User: The target is a Bet v I/Major latex protein domain-containing protein from the BOP clade.

Target sequence: MGRAMAVDAAAAVDDGKSSWPEVVGWDGFTAMIKIKADRQDVTIEFHAVGDNVAPDEDDHRVRIFLEHHVVAQTPVVG

Starting nanobody, numbered sequentially: QVQLVESGGGLVQAGGSLRLSCAASGRTYIIFVVGWFRQAPGKEREIVGAIDLIDGRTYYADSVRGRVTISRDYAQNTVYLQMNSLKPEDTAVYYCAATNRFDKRLLGRVEGYNYWGQGTQVTVSS

Structure prediction before any mutation:
Amino acid sequence: MGRAMAVDAAAAVDDGKSSWPEVVGWDGFTAMIKIKADRQDVTIEFHAVGDNVAPDEDDHRVRIFLEHHVVAQTPVVG
Amino acid sequence: QVQLVESGGGLVQAGGSLRLSCAASGRTYIIFVVGWFRQAPGKEREIVGAIDLIDGRTYYADSVRGRVTISRDYAQNTVYLQMNSLKPEDTAVYYCAATNRFDKRLLGRVEGYNYWGQGTQVTVSS
Repeated sequence: MGRAMAVDAAAAVDDGKSSWPEVVGWDGFTAMIKIKADRQDVTIEFHAVGDNVAPDEDDHRVRIFLEHHVVAQTPVVG
Repeated sequence: QVQLVESGGGLVQAGGSLRLSCAASGRTYIIFVVGWFRQAPGKEREIVGAIDLIDGRTYYADSVRGRVTISRDYAQNTVYLQMNSLKPEDTAVYYCAATNRFDKRLLGRVEGYNYWGQGTQVTVSS
């Protein structure tokens, strides 16, 4: 009834995690560590809530918006 | 947003010591790293050293290794550059700089820093 099949590497390409809703409310440093552990290829930028940021996008950047020392918005790649 | 003000520059004899201060104000909770740079007349601005504000690790350029120490005072949002055994070639304008971007590959490069002080002159006479 059927053969053992080779494990197929046709799984969807994993582009890596791009959003961290779970770190909202965390200390900013702790969030940075989590994000770097999940995506070692990104750089972290800290910003205060309400800062103007450059409108560009960068597939290797995660901006963390802080209210003082606490993550106030979901960090995302971009 | 973040303002940096250097102080402590001046004239000192060779072999002497000097401590520079970099006072930070504004939204200082967004900065990761403070670096010290210097620029002698006719030369490019170069790294002296940096401190990672998260873990306290310090990094120094080879040209000053063993003669400088970077430290910080969290309560006063101030970073210090202690310079010992000063030589005439240490004469330069010294700048503190800070970055809100955590990228250790850029710690020794001017383009890694997006907040800058006005500079303080250090002159070492023979």

Expert: Every structure and effect on binding described here comes from computation, not experiment.

User: The first trial changes the binder's Y to I at position 29 and I to Y at 30, both in CDR1, and F to Y at 102 in CDR3. Y29 rests against target A48, L66, H68 and H69, and I30 against F46, H47 and A48. F102 touches target M32 and makes a backbone hydrogen bond with I44. Do these replacements impair binding?

Expert: Yes, predicted binding is severely impaired. No reliable bound structure emerges, and no single replacement can be blamed. The starting design remains the parent sequence, the best so far.

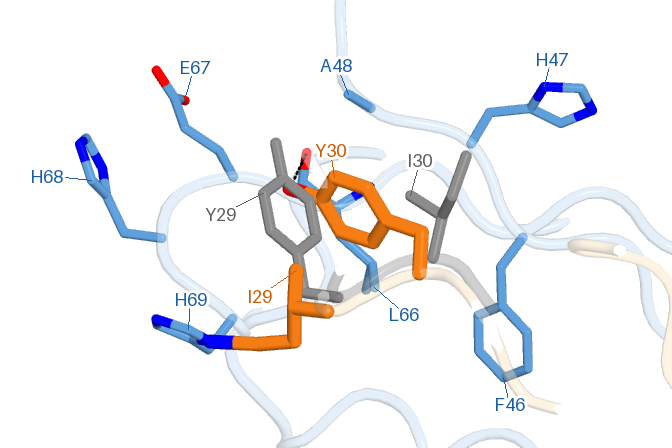
Replacements at binder positions 29 and 30 near target F46, A48 and H68, with old side chains gray, new ones orange and target residues blue. The close-ups each come from a single predicted structure, whose polar contacts are dashed; the text goes by what most predictions agree on, which may be fewer bonds.

User: Binder R101, in CDR3, lies against target E45. How should R to N at position 101 rank against the parent sequence?

Expert: Below it in predicted binding, so R stays. N101 still touches E45, but a short, neutral amide probably suits that acidic neighbor less than a long, positive side chain does.

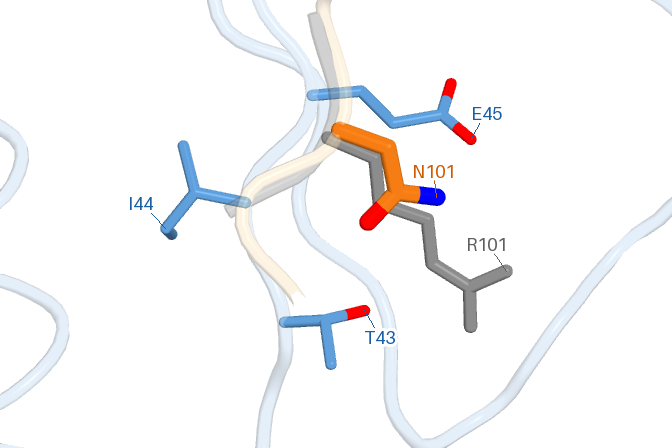
R to N at binder position 101, beside target T43, I44 and E45.

User: Binder F32, in CDR1, contacts target M32 and F46. Would R in its place make the nanobody bind any differently?

Expert: Yes, far more weakly in the prediction, and it is rejected. The model finds no convincing pose, plausibly because burying a charge against these nonpolar residues is costly.

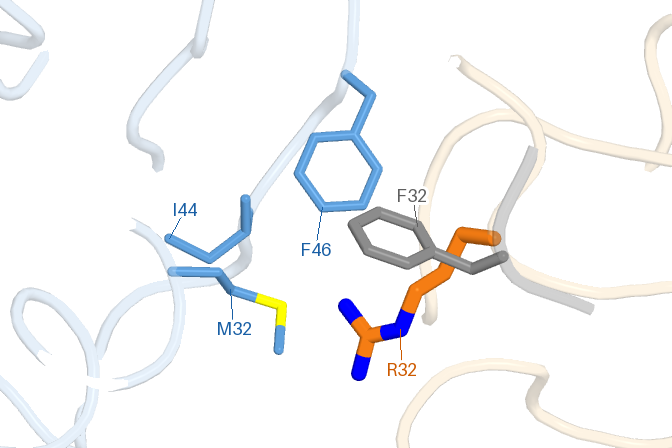
F to R at binder position 32, near target M32, I44 and F46.

User: Assume F to I at position 32 instead, facing the same target M32 and F46. Is binding predicted to drop?

Expert: No, it is predicted to rise, and I32 joins the parent sequence. It touches the same residues, so the gain may come from a smaller hydrophobic side chain fitting more comfortably.

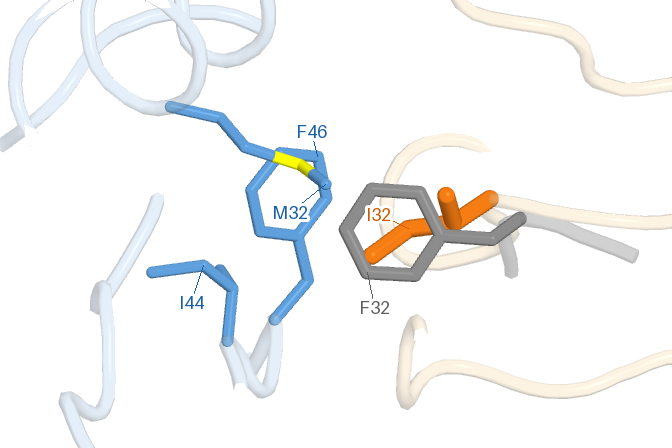
F to I at binder position 32, near target M32, I44 and F46.

User: Binder I54, in CDR2, now meets the target's helical residues F29, M32 and I33. Does I to F at position 54 strengthen binding?

Expert: Yes, predicted binding strengthens, and F54 is carried forward. It keeps target F29 and M32 but lets go of I33, while binder I32 now reaches F29 too. The broad ring probably covers this hydrophobic surface better.

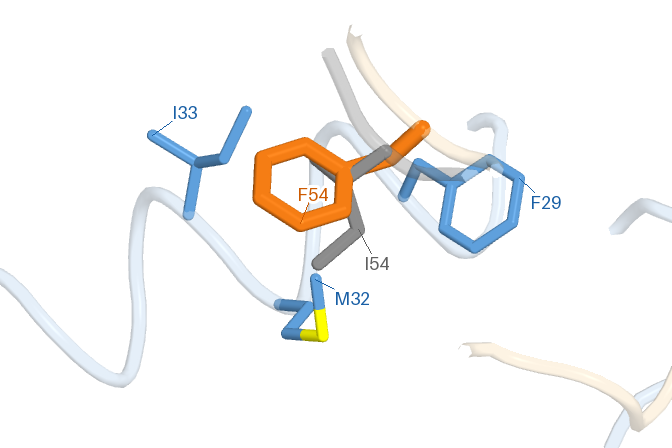
I to F at binder position 54, beside target F29, M32 and I33.

User: Binder I32 now sits against target F29, M32 and F46. Were the binder to carry I to F at position 32, restoring the original residue, how would it fare?

Expert: Likely far worse than the parent sequence, so I32 stays. In the model, F32 trades target F29 for I44, binder F54 loses target M32, and binder N100 no longer packs against target F46. The larger ring may push its neighbors out of place.

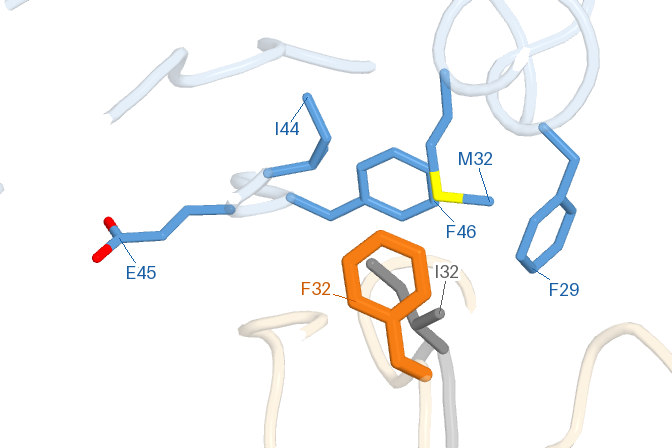
I to F at binder position 32, among target F29, M32, I44 and F46.

User: Next come Y to V at position 29, I to V at 30 and R to N at 101. Y29 covers target A48, L66, H68 and H69, I30 meets F46, H47 and A48, and R101 now forms a salt bridge with E45. Is binding impaired?

Expert: Yes, it is predicted to suffer badly, and the set is discarded. No dependable complex is found. N101 was already unfavorable alone, and the valines may leave gaps, but their share is unknown.

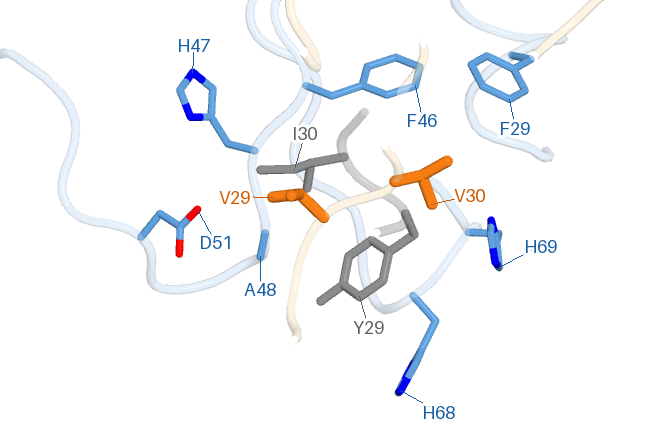
Valine replacements at binder positions 29 and 30, laid onto the earlier design's pose near target F46, A48 and H68.

User: Binder R57, in CDR2, has no lasting contact with the target. Where should R to S at position 57 rank?

Expert: Level with the parent sequence in predicted binding, so it is not adopted. S57 also stays clear of the target, which probably explains the indifference.

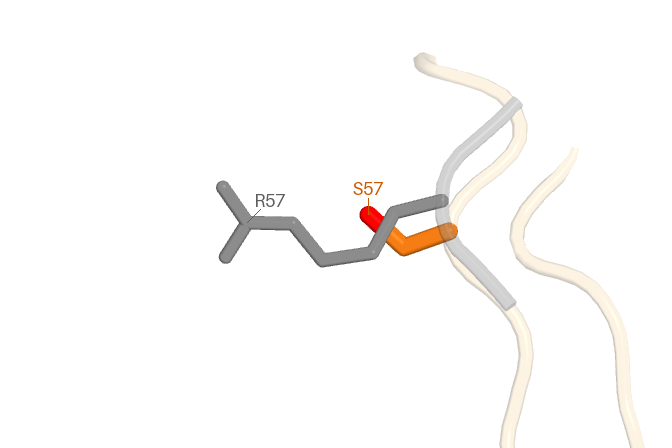
R to S at binder position 57, with no target residue close enough to draw.

User: Binder F102 touches target M32 and bonds to the backbone of I44. Would F to L at position 102 change binding?

Expert: No, essentially no difference is predicted, and F stays. L102 preserves both interactions. The hydrogen bond belongs to the main chain, and leucine seems an adequate partner for methionine.

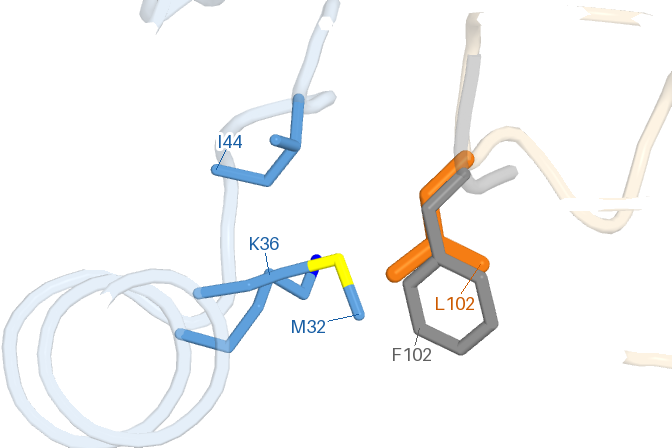
F to L at binder position 102, near target M32, K36 and I44.

User: Assume Y to R at position 29, where the tyrosine spans target A48, L66, H68 and H69. Is binding predicted to drop?

Expert: Yes, sharply, so Y29 is retained. R29 touches target H68 and hydrogen-bonds to its backbone, but abandons A48, L66 and H69. That bond apparently cannot repay the lost packing.

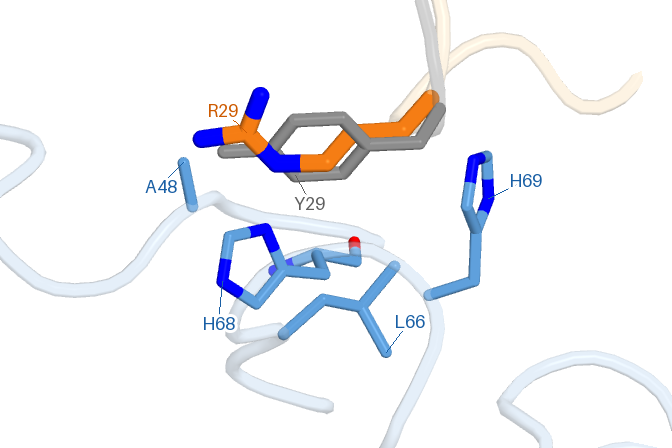
Y to R at binder position 29, facing target A48, L66, H68 and H69.

User: Take Y to Q at position 29, F to D at 102 and R to Q at 105. Y29 occupies that same patch, F102 meets target M32 and the I44 backbone, and R105, in CDR3, only grazes target T43. Do they strengthen binding?

Expert: No, predicted binding stays about the same, and the parent sequence stands. Q29 holds target L66, H68 and H69. D102 keeps the earlier interactions and adds a salt bridge with target K36, while Q105 makes no regular contact. Binder I32 and F54 lose target M32, and binder D103 loses T43. Gains and losses may cancel.

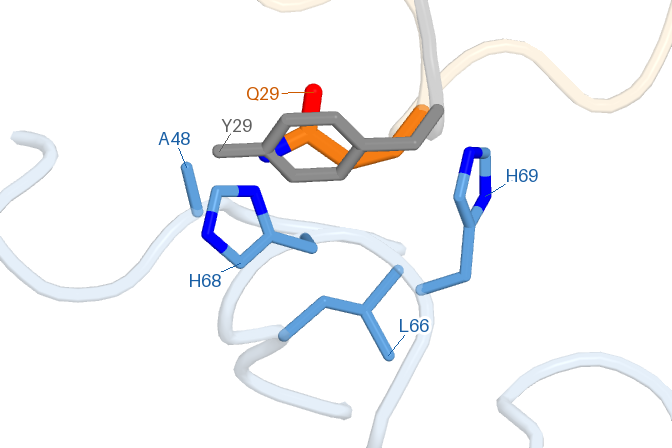
Y to Q at binder position 29, facing target A48, L66, H68 and H69.

User: Binder R27, in CDR1, touches target A48 and forms a salt bridge with D51. How would R to W at position 27 fare?

Expert: Likely on par with the parent sequence, which keeps R. The modelled W27 lies against A48 and D51, and binder D103 leaves target T43. Either the salt bridge adds little or the ring's packing compensates.

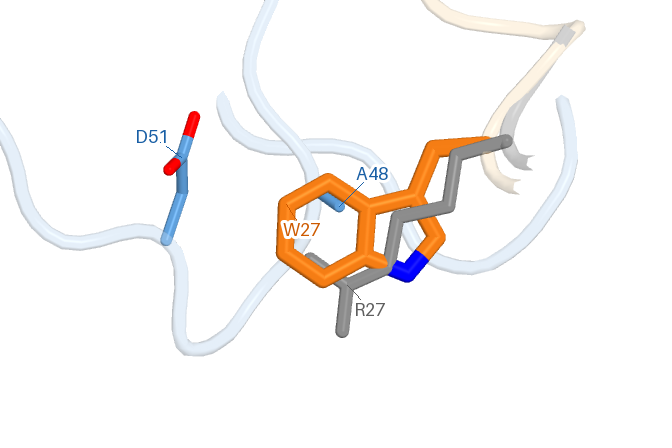
R to W at binder position 27, beside target A48 and D51.

User: Consider I to V at position 32, F to L at 54 and F to W at 102. I32 contacts target F29, M32 and F46, F54 contacts F29 and M32, and F102 meets M32 and the I44 backbone. Do these impair binding?

Expert: Yes, the predicted loss is large, and none is kept. V32 and L54 both lose target M32, and binder N100 stops packing against F46, while W102 retains the old interactions. Thinner hydrophobic coverage is a plausible cause, though the replacements cannot be separated.

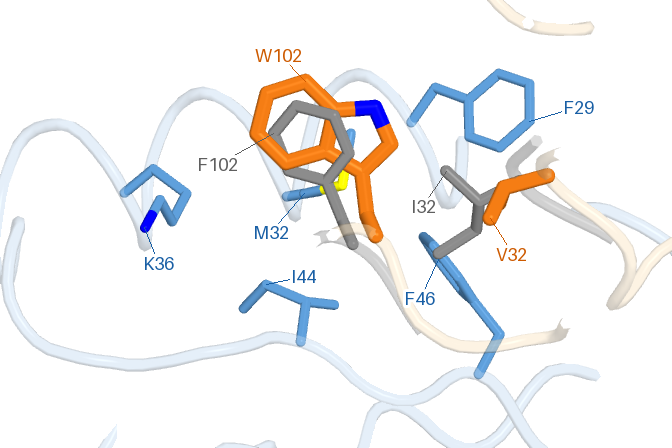
I to V at binder position 32 and F to W at 102, near target F29, M32, I44 and F46.

User: How should V to T at position 33 and V to M at 34, in CDR1, rank when combined with K to G at 104, in CDR3? None of the old residues steadily touches the target.

Expert: Above the parent sequence in predicted binding, so all three are carried forward. The new residues make no steady contact either, but binder F102 gains packing against target K36 and I44, while binder I32 loses target F29. The loops may settle differently, though the contacts do not reveal which replacement matters.

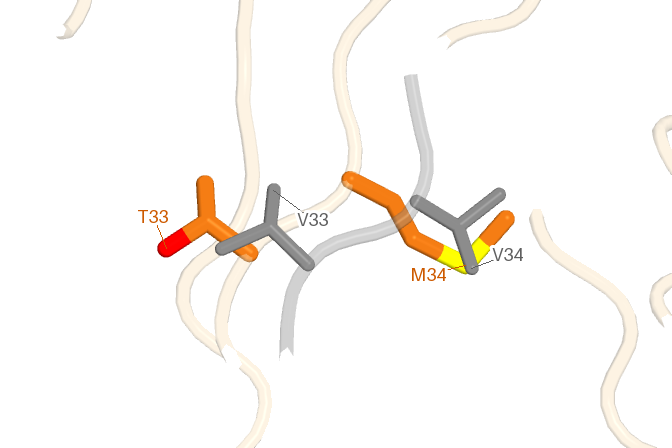
V to T at binder position 33 and V to M at 34, with no target residue close enough to draw.

User: Now take Y to L at position 29, F to L at 54 and F to P at 102. Y29 meets target A48, L66, H68 and H69, and F54 meets F29 and M32. F102 touches M32, K36 and I44, with its backbone bond intact. Would binding differ?

Expert: Yes, it is predicted to be much weaker, so the parent sequence is unchanged. No trustworthy pose appears. Proline lacks an amide hydrogen and could disrupt the backbone pairing, but either leucine might also contribute.

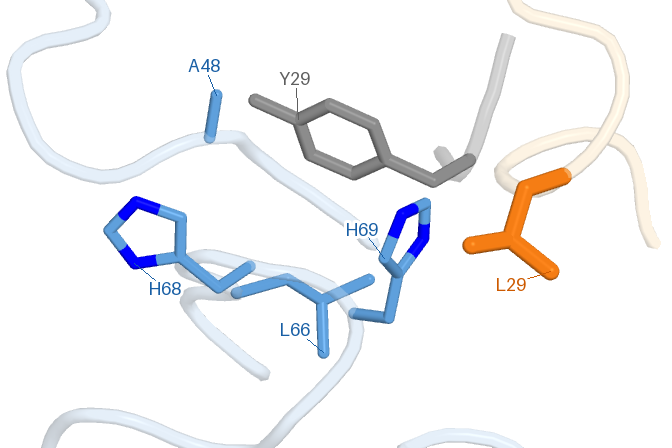
Y to L at binder position 29, near target A48, L66, H68 and H69.

User: Assume I to Y at position 32, where isoleucine contacts target M32 and F46. Is binding predicted to drop?

Expert: Yes, steeply, and I32 stays. Y32 keeps only target F46, and binder F102 loses its packing against target K36 and I44. As with phenylalanine, the ring seems too bulky here.

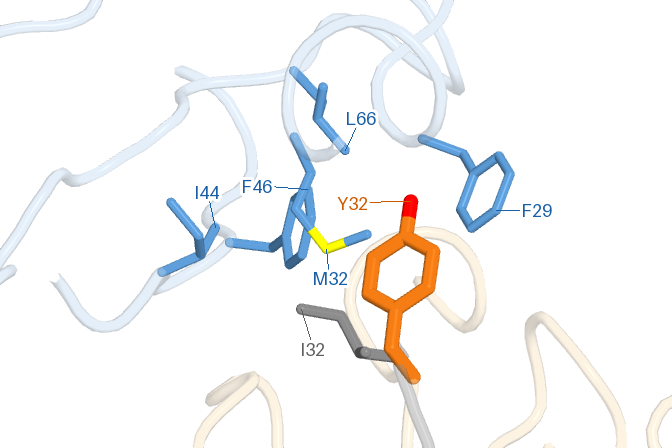
I to Y at binder position 32, among target F29, M32, I44 and F46.

User: Which design is best overall, and what does this target want?

Expert: The best design carries I32, T33, M34, F54 and G104, and is predicted to bind far better than the start, with a confidently modelled interface.

Final sequence: QVQLVESGGGLVQAGGSLRLSCAASGRTYIIITMGWFRQAPGKEREIVGAIDLFDGRTYYADSVRGRVTISRDYAQNTVYLQMNSLKPEDTAVYYCAATNRFDGRLLGRVEGYNYWGQGTQVTVSS

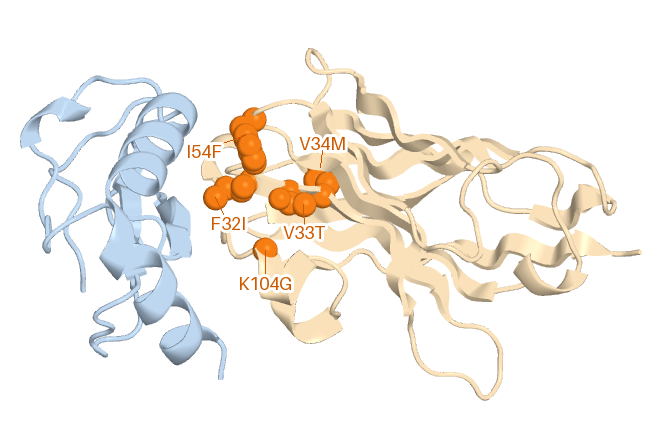
The whole final complex, with the target pale blue, the binder pale orange and side chains that differ from the start as orange spheres.

The predictions favor hydrophobic coverage of target F29, M32 and F46, with a compact isoleucine at binder position 32, phenylalanine at 54, and L53 and I30 alongside. Binder Y29 suits the patch around target L66, H68 and H69, although glutamine is tolerated in one combination.

In CDR3, the favored designs keep the backbone bonds from binder N100 to target F46 and from binder position 102 to target I44, with R101 facing target E45. Position 102 accepts phenylalanine or leucine, and positions 27 and 57 each tolerate the replacement tried. T33, M34 and G104 are supported only as a set.

The predictions argue against aromatic rings or arginine at binder position 32, arginine at 29 and asparagine at 101. Small aliphatic residues at 29, leucine at 54 and proline at 102 are suspect, but appear only in combinations.